# Editing a nanobody against a LysR-family regulator from Heliorestis

Target sequence: MNFNQLKVFCLVAEVKSFSKAAKLAHLTQPAISSQIQSLESTLGATLFTRTSTGVYLTDAGQVAHHYIKKMLLIQEELNDQLRLHDQYLP

Starting nanobody: QVQLVESGGGSVQAGGSLRLSCAASGNTSSLYAMGWFRQGPGKEREGVASIKIRSGITYYTDSVKGRFTISQDNAKNTIYLQMNSLKPEDTAMYFCAGNSDYAYYLFYLENYGYWGRGTQVTVSS

The two are predicted to dock like this:
Amino acid sequence: MNFNQLKVFCLVAEVKSFSKAAKLAHLTQPAISSQIQSLESTLGATLFTRTSTGVYLTDAGQVAHHYIKKMLLIQEELNDQLRLHDQYLP
Amino acid sequence: QVQLVESGGGSVQAGGSLRLSCAASGNTSSLYAMGWFRQGPGKEREGVASIKIRSGITYYTDSVKGRFTISQDNAKNTIYLQMNSLKPEDTAMYFCAGNSDYAYYLFYLENYGYWGRGTQVTVSS
């Protein structure tokens, strides 16, 4: 599990389309699908379902989405705090 | 529970400048990102510029890059849009938007949960 997979998961959840997510992430649709499948394997749950109207989160996907967004916010906070802590360095 | 109020719209000749303001009130400490969107006559609402509130990182759509500048005053919970070298194509209702949650794509309208009422910008040739 890596942060790129978590970001791709959030993007698919946001746009409800693997093809749209691929365009926005500048990746191929097979690459998007592969990253989601790897994340699902790691978490031991199916996170998306396909319907006639689009791609939607499963119940497990809704839980994962809630916590994955928190994890990504914490990652950005880490980066921000290191930037503020960073002093003049050659 | 965030309220957004835009100001600064108006009419200007092509080549002119305008500065929009958006004041946020309510639970503003929860904001992750804010941005400007616009909707021209007969067109869909589109992203213009966005900013991550905490890091200050800014994003621009290609059509305004180099002409528009988004900025923030954290003490006043306010963002600004400085619009220079205005063109008739920039004529639109400009909306301030805010989001309190993580979002990957900062120009996707559905990621923004808070919206202002809009301010009209009209650029005459």

The target was a LysR-family transcriptional regulator from Heliorestis, possibly just one domain of it. The site was helical, with Lys7, Cys10, Leu11, Glu14, Val15 and Leu24 coming from early in the target chain and the rest from the stretch between Lys69 and Arg83. Numbering is sequential along each chain and follows no antibody scheme.

All structures and binding effects here were computed, and none were measured. Each round edited the best design so far, called the baseline.

## CDR3 and CDR2 along the target's later helix

Round 1 tried Y102I in CDR3, where the tyrosine rested against the target's Cys10, Lys69, Leu72 and Leu73. Predicted affinity was much lower. The variant could not be placed reliably, so its contacts were unknown. A short, branched isoleucine probably could not span both parts of the site as the ring had.

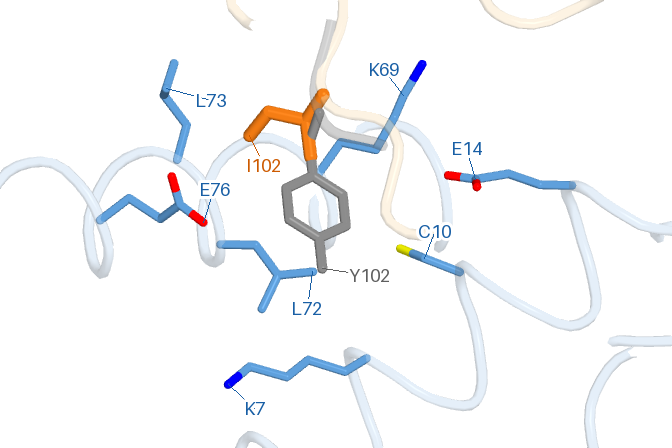
Y102I near target Cys10, Lys69, Leu72 and Leu73, with the old side chain gray, the new one orange and target residues blue. In every panel, a dashed line is a polar contact in that particular model; the text counts only contacts that most of the models share.

In round 2, R54D reversed the charge of a CDR2 arginine that formed a salt bridge with target Glu77. The edit was predicted to destabilize the complex. The bridge was gone and the aspartate lay near target Asp80, suggesting repulsion from this acidic patch.

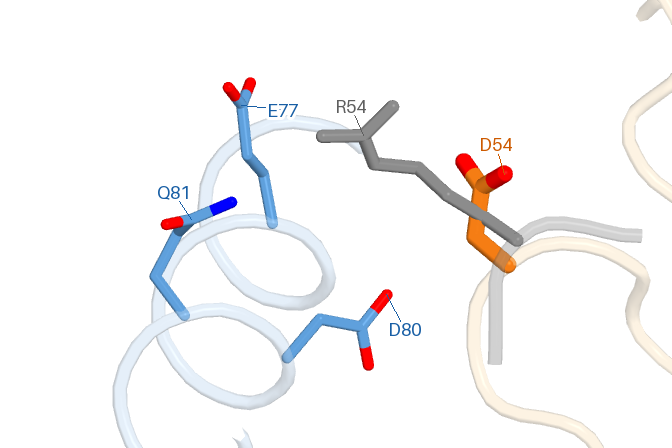
R54D beside target Glu77, Asp80 and Gln81.

Round 3 returned to the tyrosine lying between target Cys10 and the later helix, with Y102R. Predicted affinity fell sharply, and again no dependable binding pose emerged. A positive charge would plausibly be unwelcome among the target's leucines and beside its Lys69.

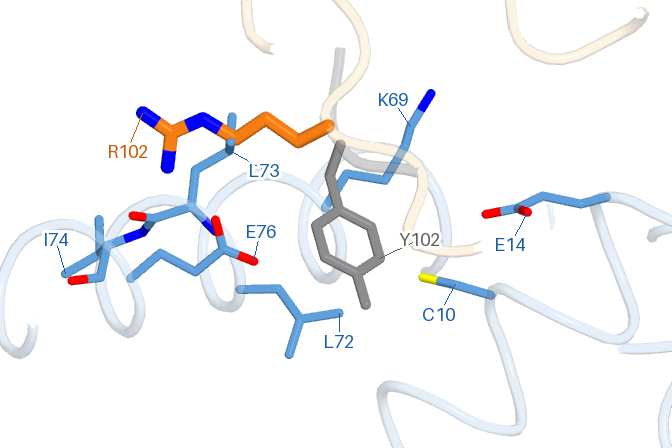
Y102R laid onto the earlier design's pose, near target Cys10, Lys69, Leu72 and Leu73.

## Around target Glu14 and Lys69

Round 4 made Y108L in CDR3, replacing a ring that touched target Val15. This was predicted to stabilize the complex, and it entered the baseline. The leucine lay against target Glu14 instead, where its smaller side chain may have fitted better along the glutamate's nonpolar stem.

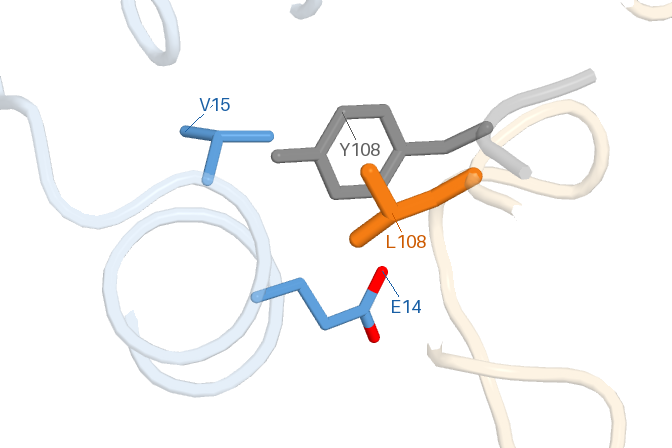
Y108L with target Glu14 and Val15.

Round 5 combined D101Y and N111H in CDR3. Binder Asp101 had a salt bridge to target Lys69, while binder Asn111 hydrogen-bonded to target Glu14. Together the edits gave much lower predicted affinity. The new tyrosine found no lasting partner, and the histidine touched Glu14 without the hydrogen bond. Losing those polar interactions likely mattered, though neither edit was tested alone.

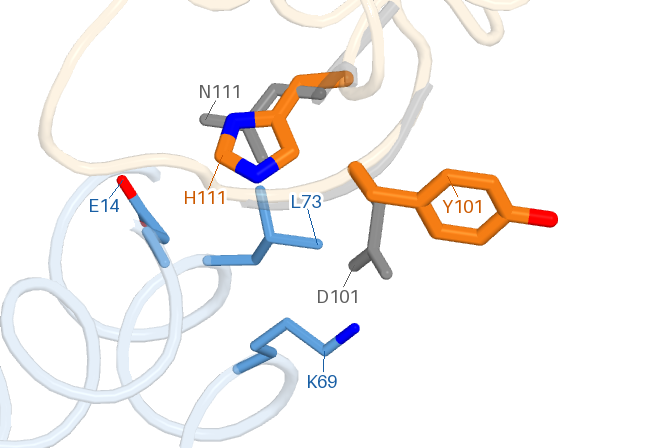
N111H and D101Y with target Glu14, Lys69 and Leu73.

Round 6 paired S55E, at a CDR2 serine that grazed target Asp80 and Arg83, with Y102I at the ring spanning the site. The pair was predicted to destabilize the complex. The nanobody adopted a different pose, in which its Glu55 made no consistent contact and its Ile102 met target Lys69, Lys70 and Leu73, with a backbone hydrogen bond to Lys69. The penalty was milder than in round 1, but the baseline had changed too, so S55E could not be credited.

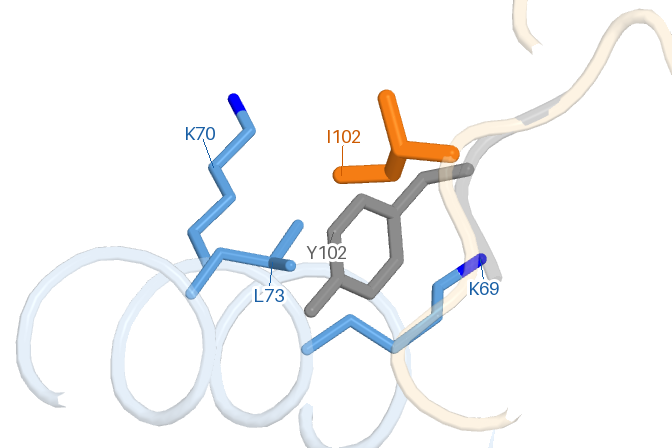
Y102I with the old binder laid onto the new pose, near target Lys69, Lys70 and Leu73.

## The target's first helix and binder positions outside the contact surface

Round 7 introduced I57K and Y104E. Ile57 in CDR2 had no regular target contact, whereas Tyr104 in CDR3 leaned on target Lys7 and Leu11 and made a backbone hydrogen bond to Glu14. Predicted affinity was higher, and both edits were kept. Binder Glu104 retained those contacts and added target Cys10, while binder Lys57 remained unengaged. An acid near target Lys7 may have helped, although no salt bridge appeared in this model and the edits' effects could not be separated.

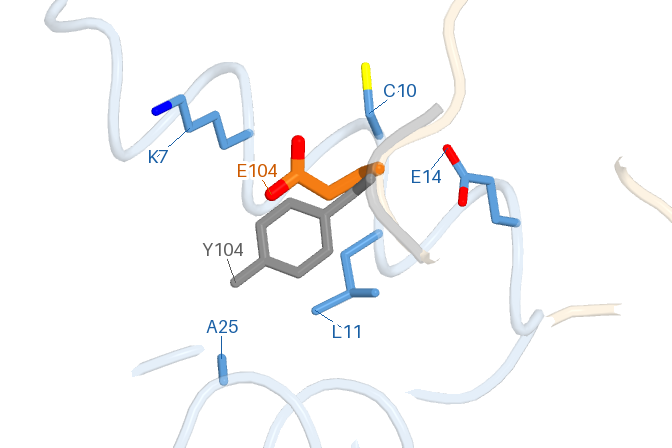
Y104E among target Lys7, Cys10, Leu11 and Glu14.

Round 8 tested F107L at a CDR3 position with no sustained hold on the target. Predicted affinity was essentially unchanged, so the baseline kept phenylalanine. Leucine did not engage the target either, suggesting that the ring mattered little for binding.

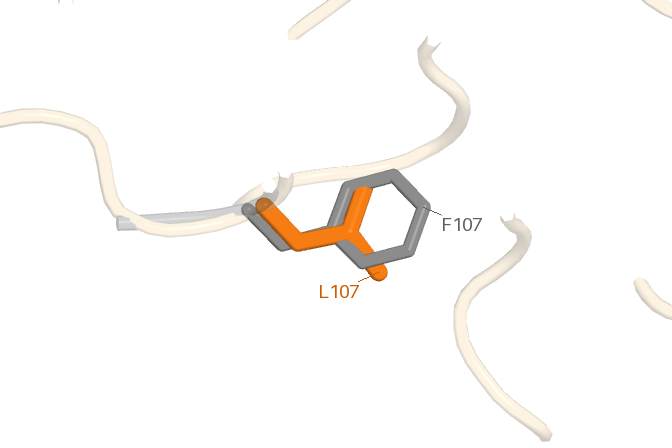
F107L, with no target residue near enough to draw.

In round 9, N99V changed another CDR3 residue outside the contact surface. It was predicted to stabilize the complex and was carried forward. The valine made no persistent target contact, but binder Glu104 gained a salt bridge to target Lys7. Valine may have acted indirectly, by supporting a favorable loop shape.

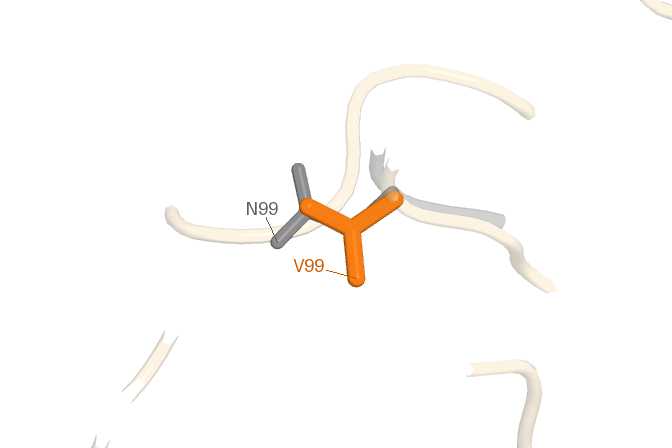
N99V, with no target residue within drawing range.

## CDR3 and the patch around target Leu72 and Leu73

Round 10 applied Y102L to the tyrosine, which still contacted target Cys10, Lys69, Leu72 and Leu73. The result was lower predicted affinity. Leucine kept the contacts on the later helix but missed Cys10, and the bridge from binder Glu104 to target Lys7 disappeared. Hydrophobicity alone was apparently not enough.

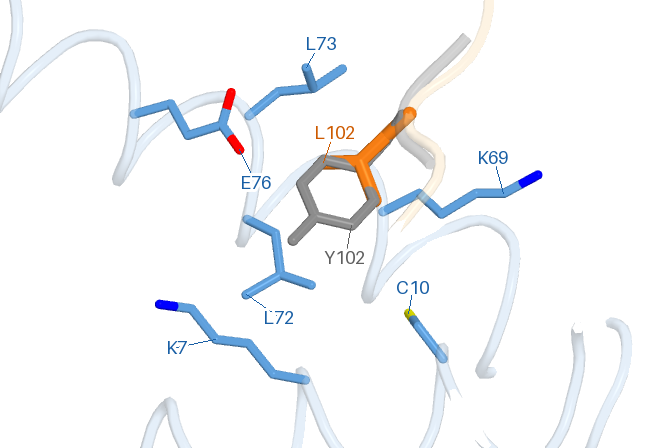
Y102L with target Lys7, Cys10, Lys69, Leu72 and Leu73.

Round 11 put a larger ring on the same patch with Y102W. This was predicted to destabilize the complex strongly. Tryptophan preserved the tyrosine's partners and even hydrogen-bonded to target Glu76, but binder Glu104 lost both its bridge to target Lys7 and its contact with Cys10. The extra bulk may have displaced the neighboring part of the loop, a cost that inspecting only the edited residue would miss.

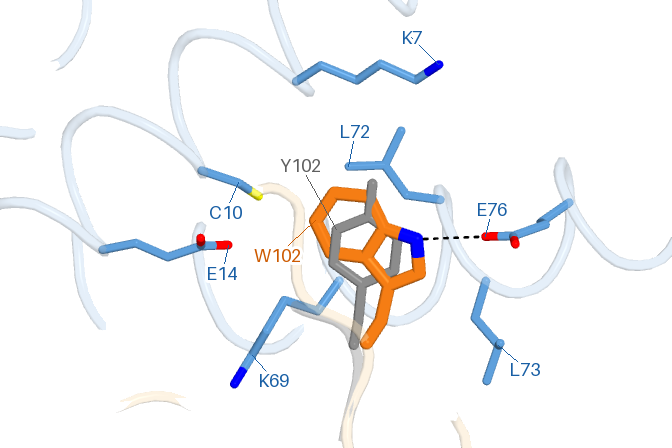
Y102W with target Cys10, Lys69, Leu72, Leu73 and Glu76.

Round 12 swapped that same tyrosine for a small amide, Y102N. Predicted affinity dropped. The asparagine hydrogen-bonded with target Lys69 and touched Leu73, but reached neither Cys10 nor Leu72. Elsewhere in the binder, Glu104 lost its salt bridge, and Asp101 and Asn111 lost packing contacts. The new hydrogen bonds seemingly could not replace the ring's fit.

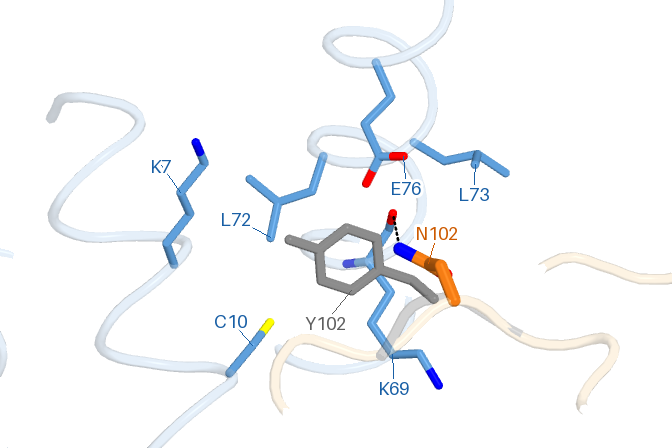
Y102N near target Cys10, Lys69, Leu72 and Leu73.

Round 13 tried V99Q, replacing the valine that sat clear of the target. The edit was predicted to destabilize the complex. Glutamine also stayed out of contact, yet the interface shifted. Binder Tyr105 gained target Val15, but binder Asp101 lost its packing against target Lys69, binder Tyr102 left target Cys10, and the Glu104 bridge broke. Since valine outperformed both amides, a compact nonpolar residue here probably helped organize CDR3.

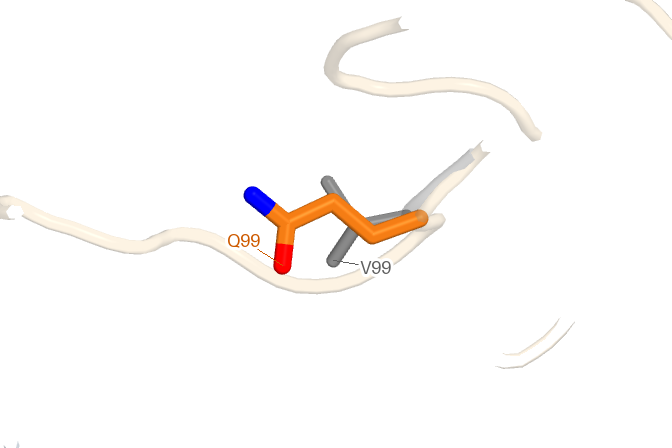
V99Q, with no target residue close enough to show.

## The flanks near target Asp80 and Val15

Round 14 made R54S in CDR2. In this baseline the arginine only brushed target Asp80, Gln81 and Arg83, without its original bridge to Glu77. Predicted affinity stayed about level, and arginine was retained. The serine hydrogen-bonded to target Asp80. Together with round 2, this suggested that a neutral residue was easier to accommodate than an acid, though the baselines differed.

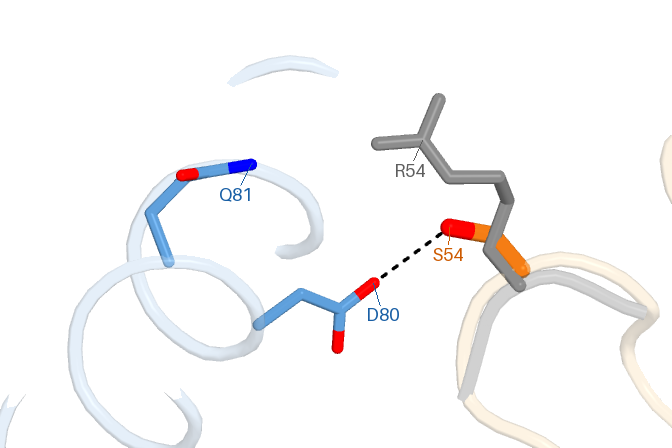
R54S beside target Asp80 and Gln81.

Round 15 tested L108I at the leucine resting on target Glu14. Predicted affinity came out lower. Isoleucine still touched Glu14, but binder Asn111 lost its hydrogen bond and packing there, and binder Glu104 lost its salt bridge. Branching closer to the backbone may have disturbed the loop.

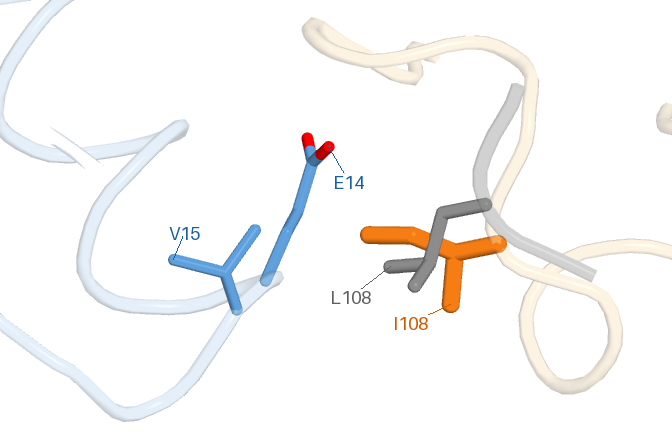
L108I with target Glu14 and Val15.

Round 16 combined Y105Q and L108P. Binder Tyr105 lay against target Leu11 and Leu24 with a backbone hydrogen bond to Glu14, which binder Leu108 also touched. The pair was predicted to destabilize the complex severely. Glutamine kept the tyrosine's contacts, whereas proline lost hold of the target, and binder Glu104 no longer bridged to target Lys7. Proline's constrained backbone was a plausible cause, but losing the aromatic ring could also have contributed.

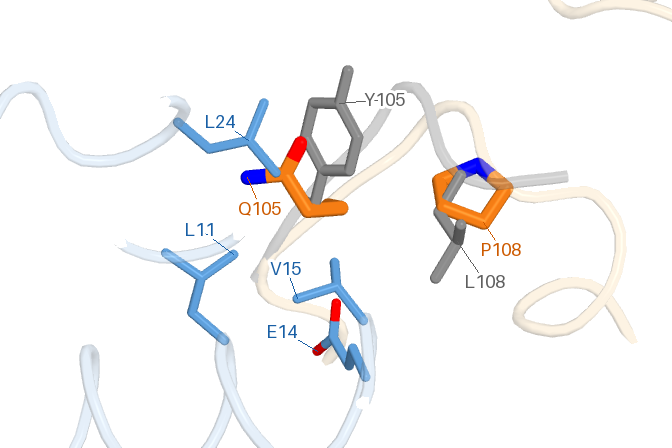
Y105Q and L108P with target Leu11, Glu14, Val15 and Leu24.

## The whole interface

The best design was the baseline from round 9, carrying I57K, N99V, Y104E and Y108L. Its predicted affinity was much higher than the starting nanobody's, and its interface was modelled with confidence.

Final nanobody: QVQLVESGGGSVQAGGSLRLSCAASGNTSSLYAMGWFRQGPGKEREGVASIKIRSGKTYYTDSVKGRFTISQDNAKNTIYLQMNSLKPEDTAMYFCAGVSDYAEYLFLLENYGYWGRGTQVTVSS

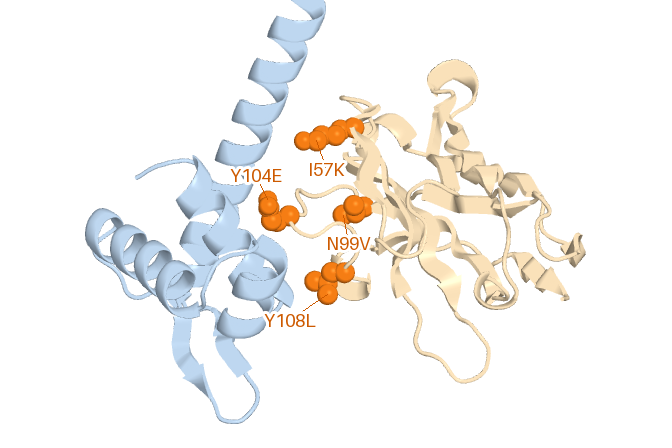
The final complex, with the target pale blue, the binder pale orange and side chains that differ from the start as orange spheres.

The predictions favored a binder whose CDR3 spanned both parts of the site, with tyrosine at position 102 against target Cys10, Lys69, Leu72 and Leu73. They favored acids on either side of it, with binder Asp101 paired to target Lys69 and binder Glu104 to target Lys7, although Glu104 was only introduced alongside Lys57. Around target Glu14, the preferred binder residues were leucine at 108 and a hydrogen-bonding asparagine at 111, while binder Tyr105 covered target Leu11 and Leu24. Valine at 99 appeared to support this arrangement indirectly. Binder Tyr32 and Lys52 held target Glu76 through a hydrogen bond and a salt bridge, but were never varied.

The predictions argued against replacing binder Tyr102, even with another hydrophobic or aromatic residue, and against aspartate at 54, an amide at 99 or isoleucine at 108. They also disfavored the pairs D101Y with N111H and Y105Q with L108P. Several unfavorable edits kept their own contacts while disrupting a neighbor's, so the models favored side chains that left the whole loop seated on the target.